# A nanobody against a spider Ig-like domain

## The starting interface

The starting design was a 126-residue nanobody modelled against an Ig-like domain-containing protein from Araneoidea, with CDR2 and CDR3 lying along the target's strands.

Target sequence: MKTVQFECEAKGSRPPAIISWRKGSYKLKNAETRVSAQGNVTTSTLTITATSDDNGKFLYCQADNPAIPGSAIEDGWKLDVHCR

Starting nanobody: QVQLQESGGGLVMTGGSLRLSCAVSGRSLSDYNMAWFRQAPGKEREFVSGMRGSGRMRYSADSVKDRFTISRDKTKNTVYLQMNSLKPEDTAVYYCAAVSSRDITASTYAEDWSYWGQGTQVTVSS

Predicted starting complex, target first:
């Protein structure tokens, strides 16, 4: 089992993007968010200690412009947490 | 085929900073997930930081959290590792690695990475 910090970055959103995370279908709540000084880059940081139950699940980040309904963009990684 | 060449290593004092570069040639760096690994004497290569070919997601080992940042410059086809608050335990040969961006796995295992550079030495003194 490994502890890994993930970051997701959204550029160009006004107002600043809202970044949310989910693992599979489960929404995660313990992310930190910072916005750049110019207000145009949002970075969300999440630390995961992955377990064997997480193997093969996708970790998604979703960036959403709160002023534009339906604007969400997602990216994701498959978790690989088996012992090697 | 794709070729990776690291640079920017050297000797630095504890608490200092260093920026490593990995020049990617032969293909666009956007075709690859990119990572940094490091290897101290007598130890296995360990994962440091990686990023998706999309550029939106990156991930790092907990041991370098808040100190090291992977980034890229697509115009220069180059990946970087910004290393801050350096400690003697960061002393290692640092390697740039690549795997096809079609690989959707956030792997921290060296055997999952297909292409490697020659390495650049980083030495952090007291």
């Amino acid at each position: 089992m490994k502890t890994v910090q993930f970051e997701c970055e959204a550029k160009g959103s006004r107002p600043p993007a809202i970044i949310s995370w989910r693992k599979g279908s489960y929404k995660l709540k313990n992310a930190e968010t910072r916005v750049s000084a110019q207000g145009n880059v949002t970075t969300s940081t999440l630390t995961i200690t992955a377990t064997s139950d997480d193997n093969g699940k996708f970790l998604y980040c979703q960036a959403d412009n709160p002023a534009i309904p339906g604007s969400a963009i997602e990216d994701g990684w498959k978790l690989d947490v088996h012992c090697r | 085929q794709v070729q990776l060449q690291e640079s920017g290593g050297g000797l630095v004092m504890t608490g200092g900073s260093l920026r490593l570069s990995c020049a990617v040639s032969g293909r666009s760096l956007s075709d690859y997930n990119m990572a940094w690994f490091r290897q101290a004497p007598g130890k296995e290569r360990e994962f440091v930081s990686g990023m998706r070919g999309s550029g939106r997601m990156r991930y790092s080992a907990d041991s370098v959290k808040d100190r090291f940042t992977i980034s890229r410059d697509k115009t220069k086809n180059t990946v970087y590792l910004q290393m801050n608050s350096l400690k003697p335990e960061d002393t290692a040969v640092y390697y740039c690695a690549a795997v096809s961006s079609r690989d959707i796995t956030a792997s921290t295992y060296a055997e999952d990475w297909s292409y490697w550079g020659q390495g650049t030495q980083v030495t952090v003194s007291s």

Numbering is sequential along each chain, not an antibody scheme. Binder residues 56, 58, 60 and 62 formed backbone hydrogen bonds with target E9, E7, Q5 and T3, much like an added strand. CDR3 ran past target W77 and K78 toward R84.

All structures and binding effects here were computed, not measured, and may be mistaken. Every design mutated the best nanobody so far, which I call the template, and was compared with it.

## CDR2 and CDR3 along the target's strands

The first design combined R56S and E111R. Binder R56 had a salt bridge to target D75 and a backbone bond to E9, while binder E111 paired with target R84. Relative to the template, predicted affinity was lowered. No reliable pose emerged. Serine cannot form a salt bridge and arginine could repel target R84, but the two effects were not separable.

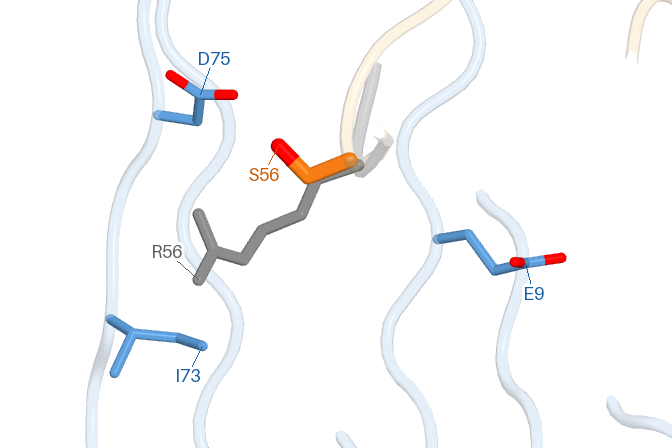
R56S near target E9, I73 and D75, with the old side chain gray, the new one orange and target residues blue. Here and below, any dashes link polar atoms that lie close in one sampled model; a bond that most other predictions lack is treated as absent in the text.

R52L replaced an arginine that paired with target D75, hydrogen-bonded to the G76 backbone and lay against W77. My read of the prediction: probably a large loss in affinity. The model could not place this binder with confidence. Leucine offers neither charge nor a side-chain hydrogen-bond donor, which likely mattered at this partly polar site.

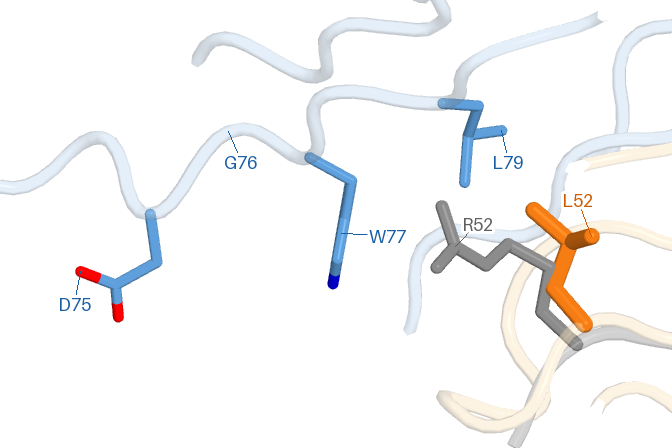
R52L near target D75, G76, W77 and L79.

Next came T105Q with Y109I. Binder T105 rested on target D80, and binder Y109 touched target K2 and R84 and hydrogen-bonded to the H82 backbone. After these mutations, predicted affinity was lower. The pose was again uncertain. Isoleucine lacks tyrosine's ring and polar group, though the longer glutamine could also have been responsible.

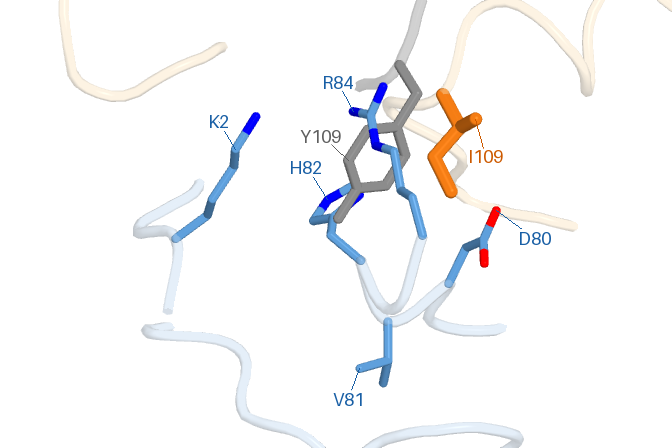
Y109I near target K2, D80, H82 and R84.

Another design changed the same tyrosine, pairing Y109H with Y59F. Binder Y59 sat against target V4, F6 and W77. The pair strengthened the predicted association and became the template. F59 kept those contacts, while H109 hydrogen-bonded to target D80 and the H82 backbone and packed against C83 and R84. Binder A106 and T108 gained backbone bonds to target D80, suggesting a better-seated CDR3, although neither mutation could be credited alone.

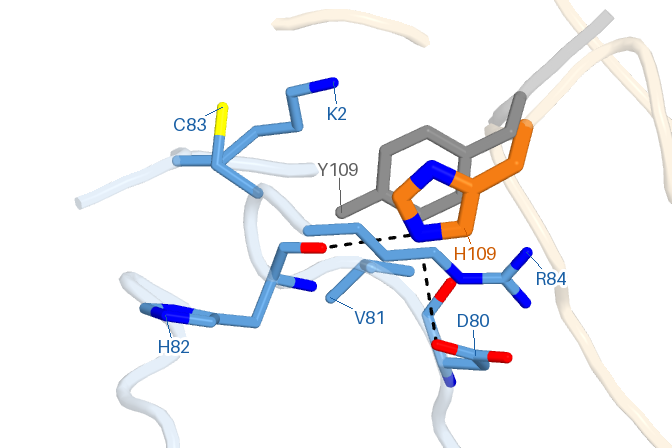
Y109H near target D80, H82, C83 and R84.

## Around target D75 and W77

R52N and A106V changed the arginine at target D75 and an alanine that touched target F6 and W77, with backbone bonds to K78 and D80. Following them, the binder was expected to bind more weakly. V106 kept alanine's contacts. N52 still hydrogen-bonded to target D75 but lacked the salt bridge and the G76 bond, making the missing charge a plausible cause.

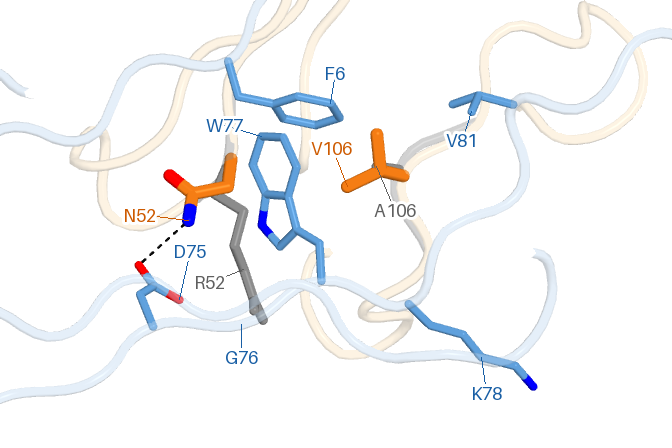
A106V and R52N near target F6, D75, G76 and W77.

Consider R52K alone, at the arginine contacting target D75, G76 and W77. Predicted affinity was raised, and this became the template. Lysine kept the salt bridge and the G76 bond and also packed against D75. Its slimmer charged tip may have fitted better, though the contacts changed little.

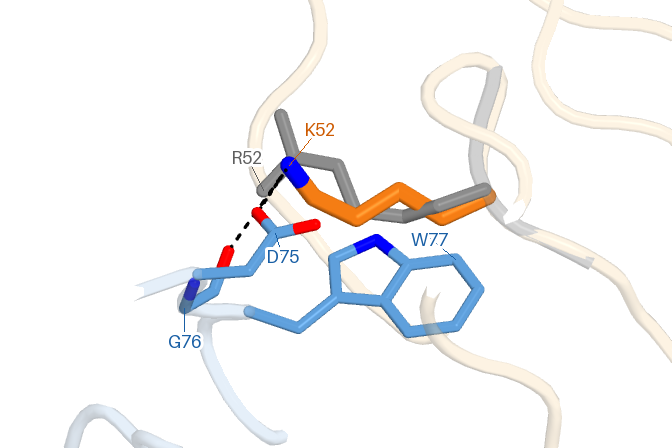
R52K near target D75, G76 and W77.

K52V with A106H then changed that lysine and the alanine against target F6 and W77. Going by the model, this was probably a large loss in affinity. V52 only grazed target D75 and G76. H106 touched W77 but lost F6 and both backbone bonds, and binder I104 and T105 lost backbone bonds too. A missing charge and a ring crowding CDR3 could both have contributed.

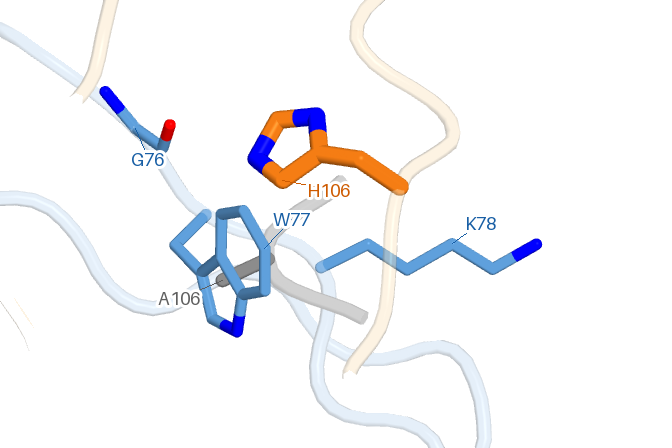
A106H near target G76, W77 and K78, with the old binder overlaid on the new pose.

## The CDR2 strand and its neighbors

R56N and R58F replaced binder arginines that formed salt bridges with target D75 and E7, respectively. Afterward, predicted affinity was about the same, and the template stayed. Both bridges disappeared, but the backbone bonds to target E9 and E7 survived and F58 packed on E7. This stretch may depend more on backbone pairing than on charge.

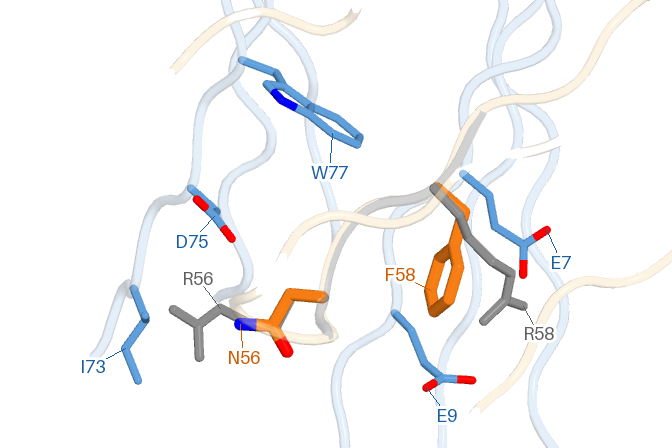
R58F and R56N near target E7, E9 and D75.

F59Y restored the hydroxyl to a ring that now touched target F6, W77 and V81. Relative to the template, it weakened the predicted association. Tyrosine contacted V4, F6 and W77 but not V81. This single mutation supported phenylalanine here, probably because a hydroxyl is costly to bury among hydrophobic side chains.

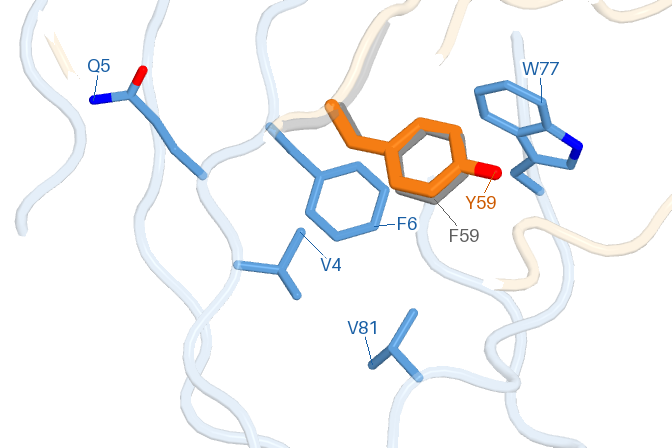
F59Y near target V4, F6, W77 and V81.

## CDR3 and the target's C-terminal stretch

One design joined R56Y, at the arginine paired with target D75, to H109D, at the histidine contacting target D80, H82, C83 and R84. The resulting binder was predicted to bind much more weakly. Y56 kept its backbone bond and touched target I73. D109 lost histidine's contacts and sat near the negative target D80, while binder A106 and T108 lost their backbone bonds to that residue. I suspect repulsion, though R56Y was not tested separately.

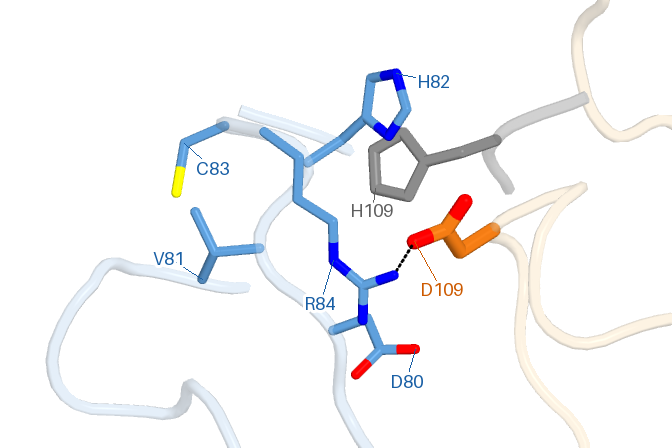
H109D near target D80, H82, C83 and R84.

Consider I104L with S107E. Binder I104 lay on target F58 with a backbone bond to K78, and binder S107 only brushed target D80. Computed affinity was sharply lowered. Leucine preserved isoleucine's contacts, but E107 pressed its negative charge against target D80, and binder residues 105, 106 and 108 lost backbone bonds. Repulsion may have unseated the loop.

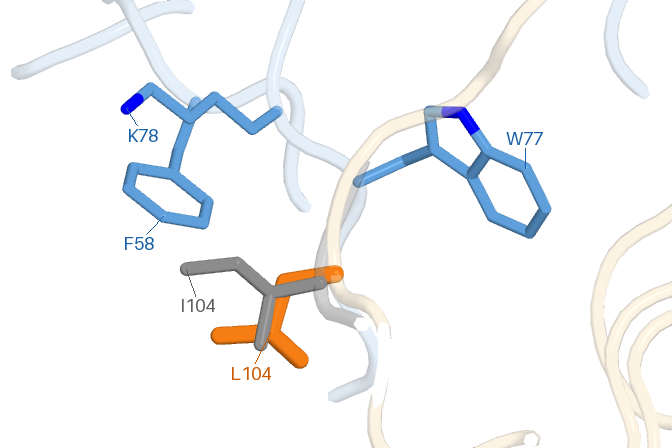
I104L near target F58, W77 and K78.

R58F returned with H109E, replacing the arginine at target E7 and the histidine beside target D80 and H82. My read of the model: probably a loss in affinity. F58 retained its packing and backbone bond. E109 traded histidine's contacts for a salt bridge with target K2, and binder T108 and D112 lost bonds to target D80 and R84, respectively. Since R58F had appeared in a neutral design, the glutamate was the likelier cause.

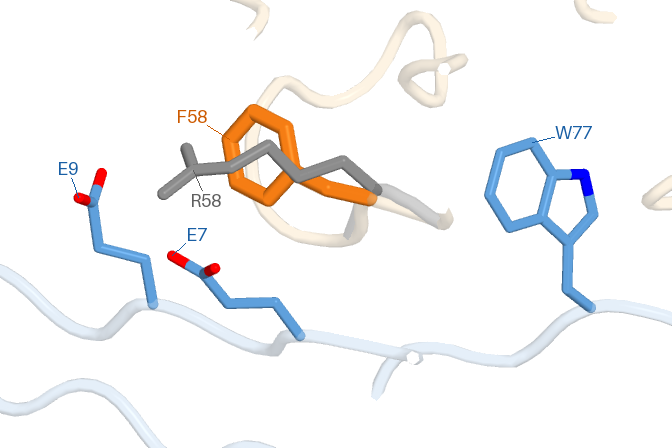
R58F near target E7, E9 and W77.

S107H changed only the serine skimming target D80. After it, predicted affinity was essentially the same, so it was not kept. Histidine hardly touched D80 either, and a few backbone bonds elsewhere gave way as binder T105 gained packing. A larger residue seemed tolerable here, hinting that glutamate's problem had been charge.

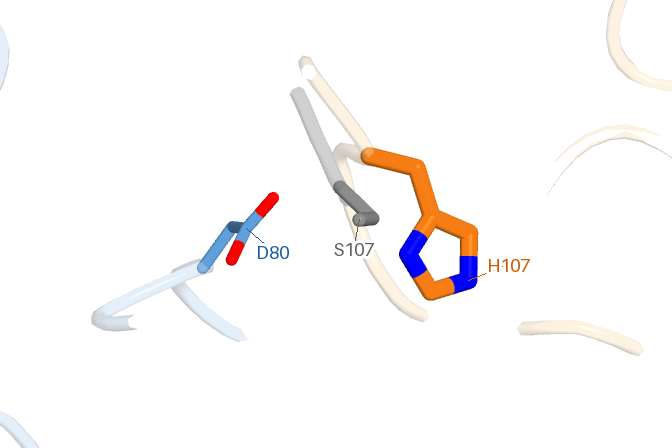
S107H beside target D80.

K52R and D112E changed the lysine at target D75 and an aspartate that paired with target R84 while lying close to D80. Together they weakened the modelled association. R52 kept the salt bridge, E112 had the same partners as aspartate, and binder H109 lost some contacts. The result fitted the earlier preference for lysine, though D112E may have contributed.

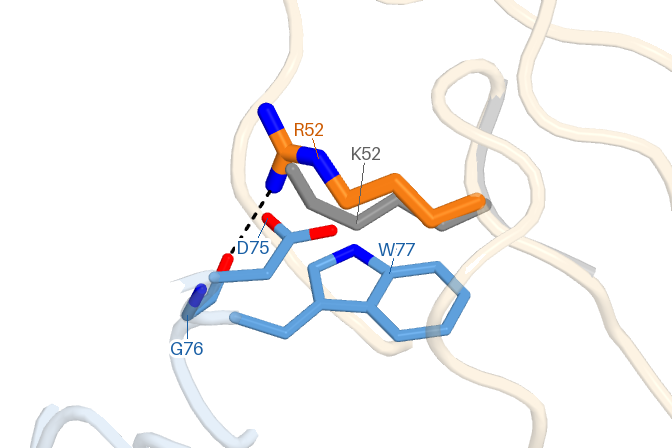
K52R near target D75, G76 and W77.

I104L was then tried alone, at the isoleucine touching target F58 and K78. The binder was predicted to bind about as strongly as before, and the template stayed. Leucine made the same contacts, which pointed to S107E as the main cause of that earlier pair's loss.

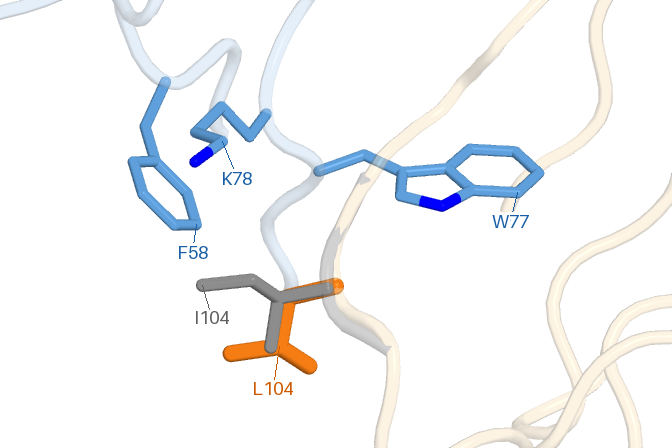
I104L alone near target F58, W77 and K78.

Consider T108I with D112K. Binder T108 touched target V81 and had a backbone bond to D80, and binder D112 sat between target D80 and R84. Predicted affinity was raised, making this the template. I108 kept threonine's contacts and added target K2. K112 formed a salt bridge with target D80, at the price of lying near R84. Binder S107 gained a hydrogen bond to target D80 as H109 lost one. Better packing and a positive partner for D80 were both plausible explanations, and neither was isolated.

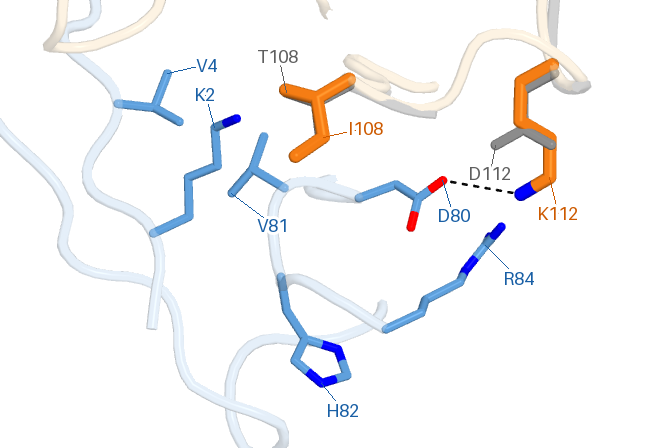
T108I and D112K near target K2, D80, V81 and R84.

## Binder position 104 and target F58

S101E with I104G changed a serine with no stable target contact and the isoleucine resting on target F58. My read of the prediction: probably no real difference, and the template stayed. E101 made no lasting contact. G104 lost both the F58 packing and the K78 backbone bond and only brushed target W77, suggesting those contacts contributed little.

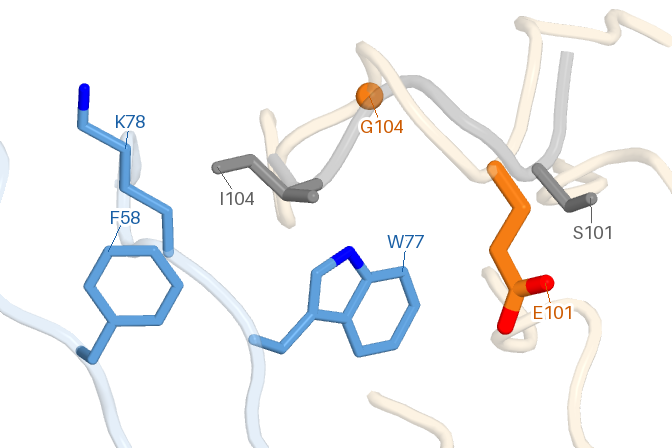
I104G and S101E, with target F58, W77 and K78.

I104G was also paired with L29F, at a CDR1 leucine that made no steady contact with the target. After these mutations, predicted affinity was about the same, and neither was kept. F29 stayed out of the interface, while G104 this time retained the backbone bond to target K78. Packing on target F58 again appeared dispensable.

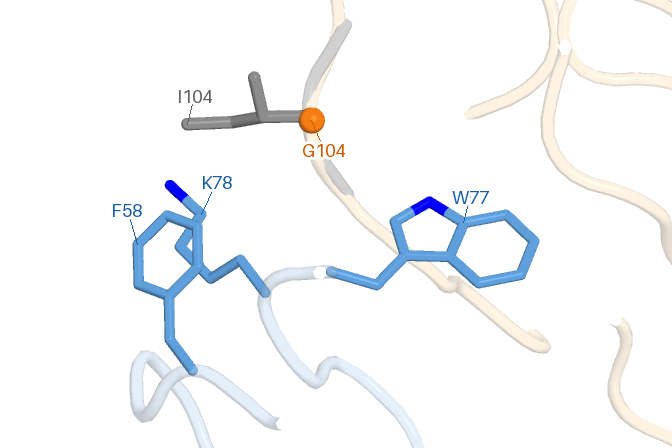
I104G near target F58, W77 and K78.

## What this target wants

The best design overall carried R52K, Y59F, T108I, Y109H and D112K. It had a confidently modelled interface and was predicted to bind much better than the start.

Final nanobody: QVQLQESGGGLVMTGGSLRLSCAVSGRSLSDYNMAWFRQAPGKEREFVSGMKGSGRMRFSADSVKDRFTISRDKTKNTVYLQMNSLKPEDTAVYYCAAVSSRDITASIHAEKWSYWGQGTQVTVSS

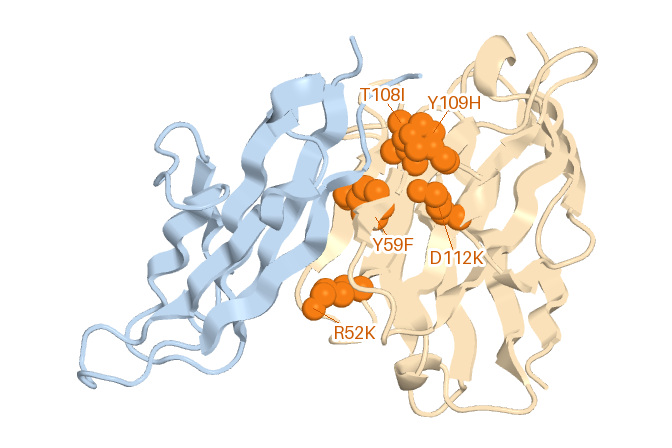
The final complex, with the target pale blue, the binder pale orange and side chains that differ from the start as orange spheres.

The predictions favored a binder that paired its backbone with both target stretches, T3 to E9 and W77 to D80. Between them, binder position 59 preferred phenylalanine to tyrosine against target F6, W77 and V81. Position 52 favored a positive side chain reaching target D75, with lysine ahead of arginine. Every design with a neutral residue there fared worse.

In CDR3, the favored set was a small alanine at 106, isoleucine at 108, histidine at 109 and lysine at 112, although evidence for each came from paired mutations. Position 104 was permissive, and the arginines at 56 and 58 could be replaced together by asparagine and phenylalanine with little predicted change.

Above all, the predictions argued for keeping the positive charge at 52 and avoiding acidic side chains at 107 and 109 near target D80. More tentatively, they also disfavored a bulky ring at 106.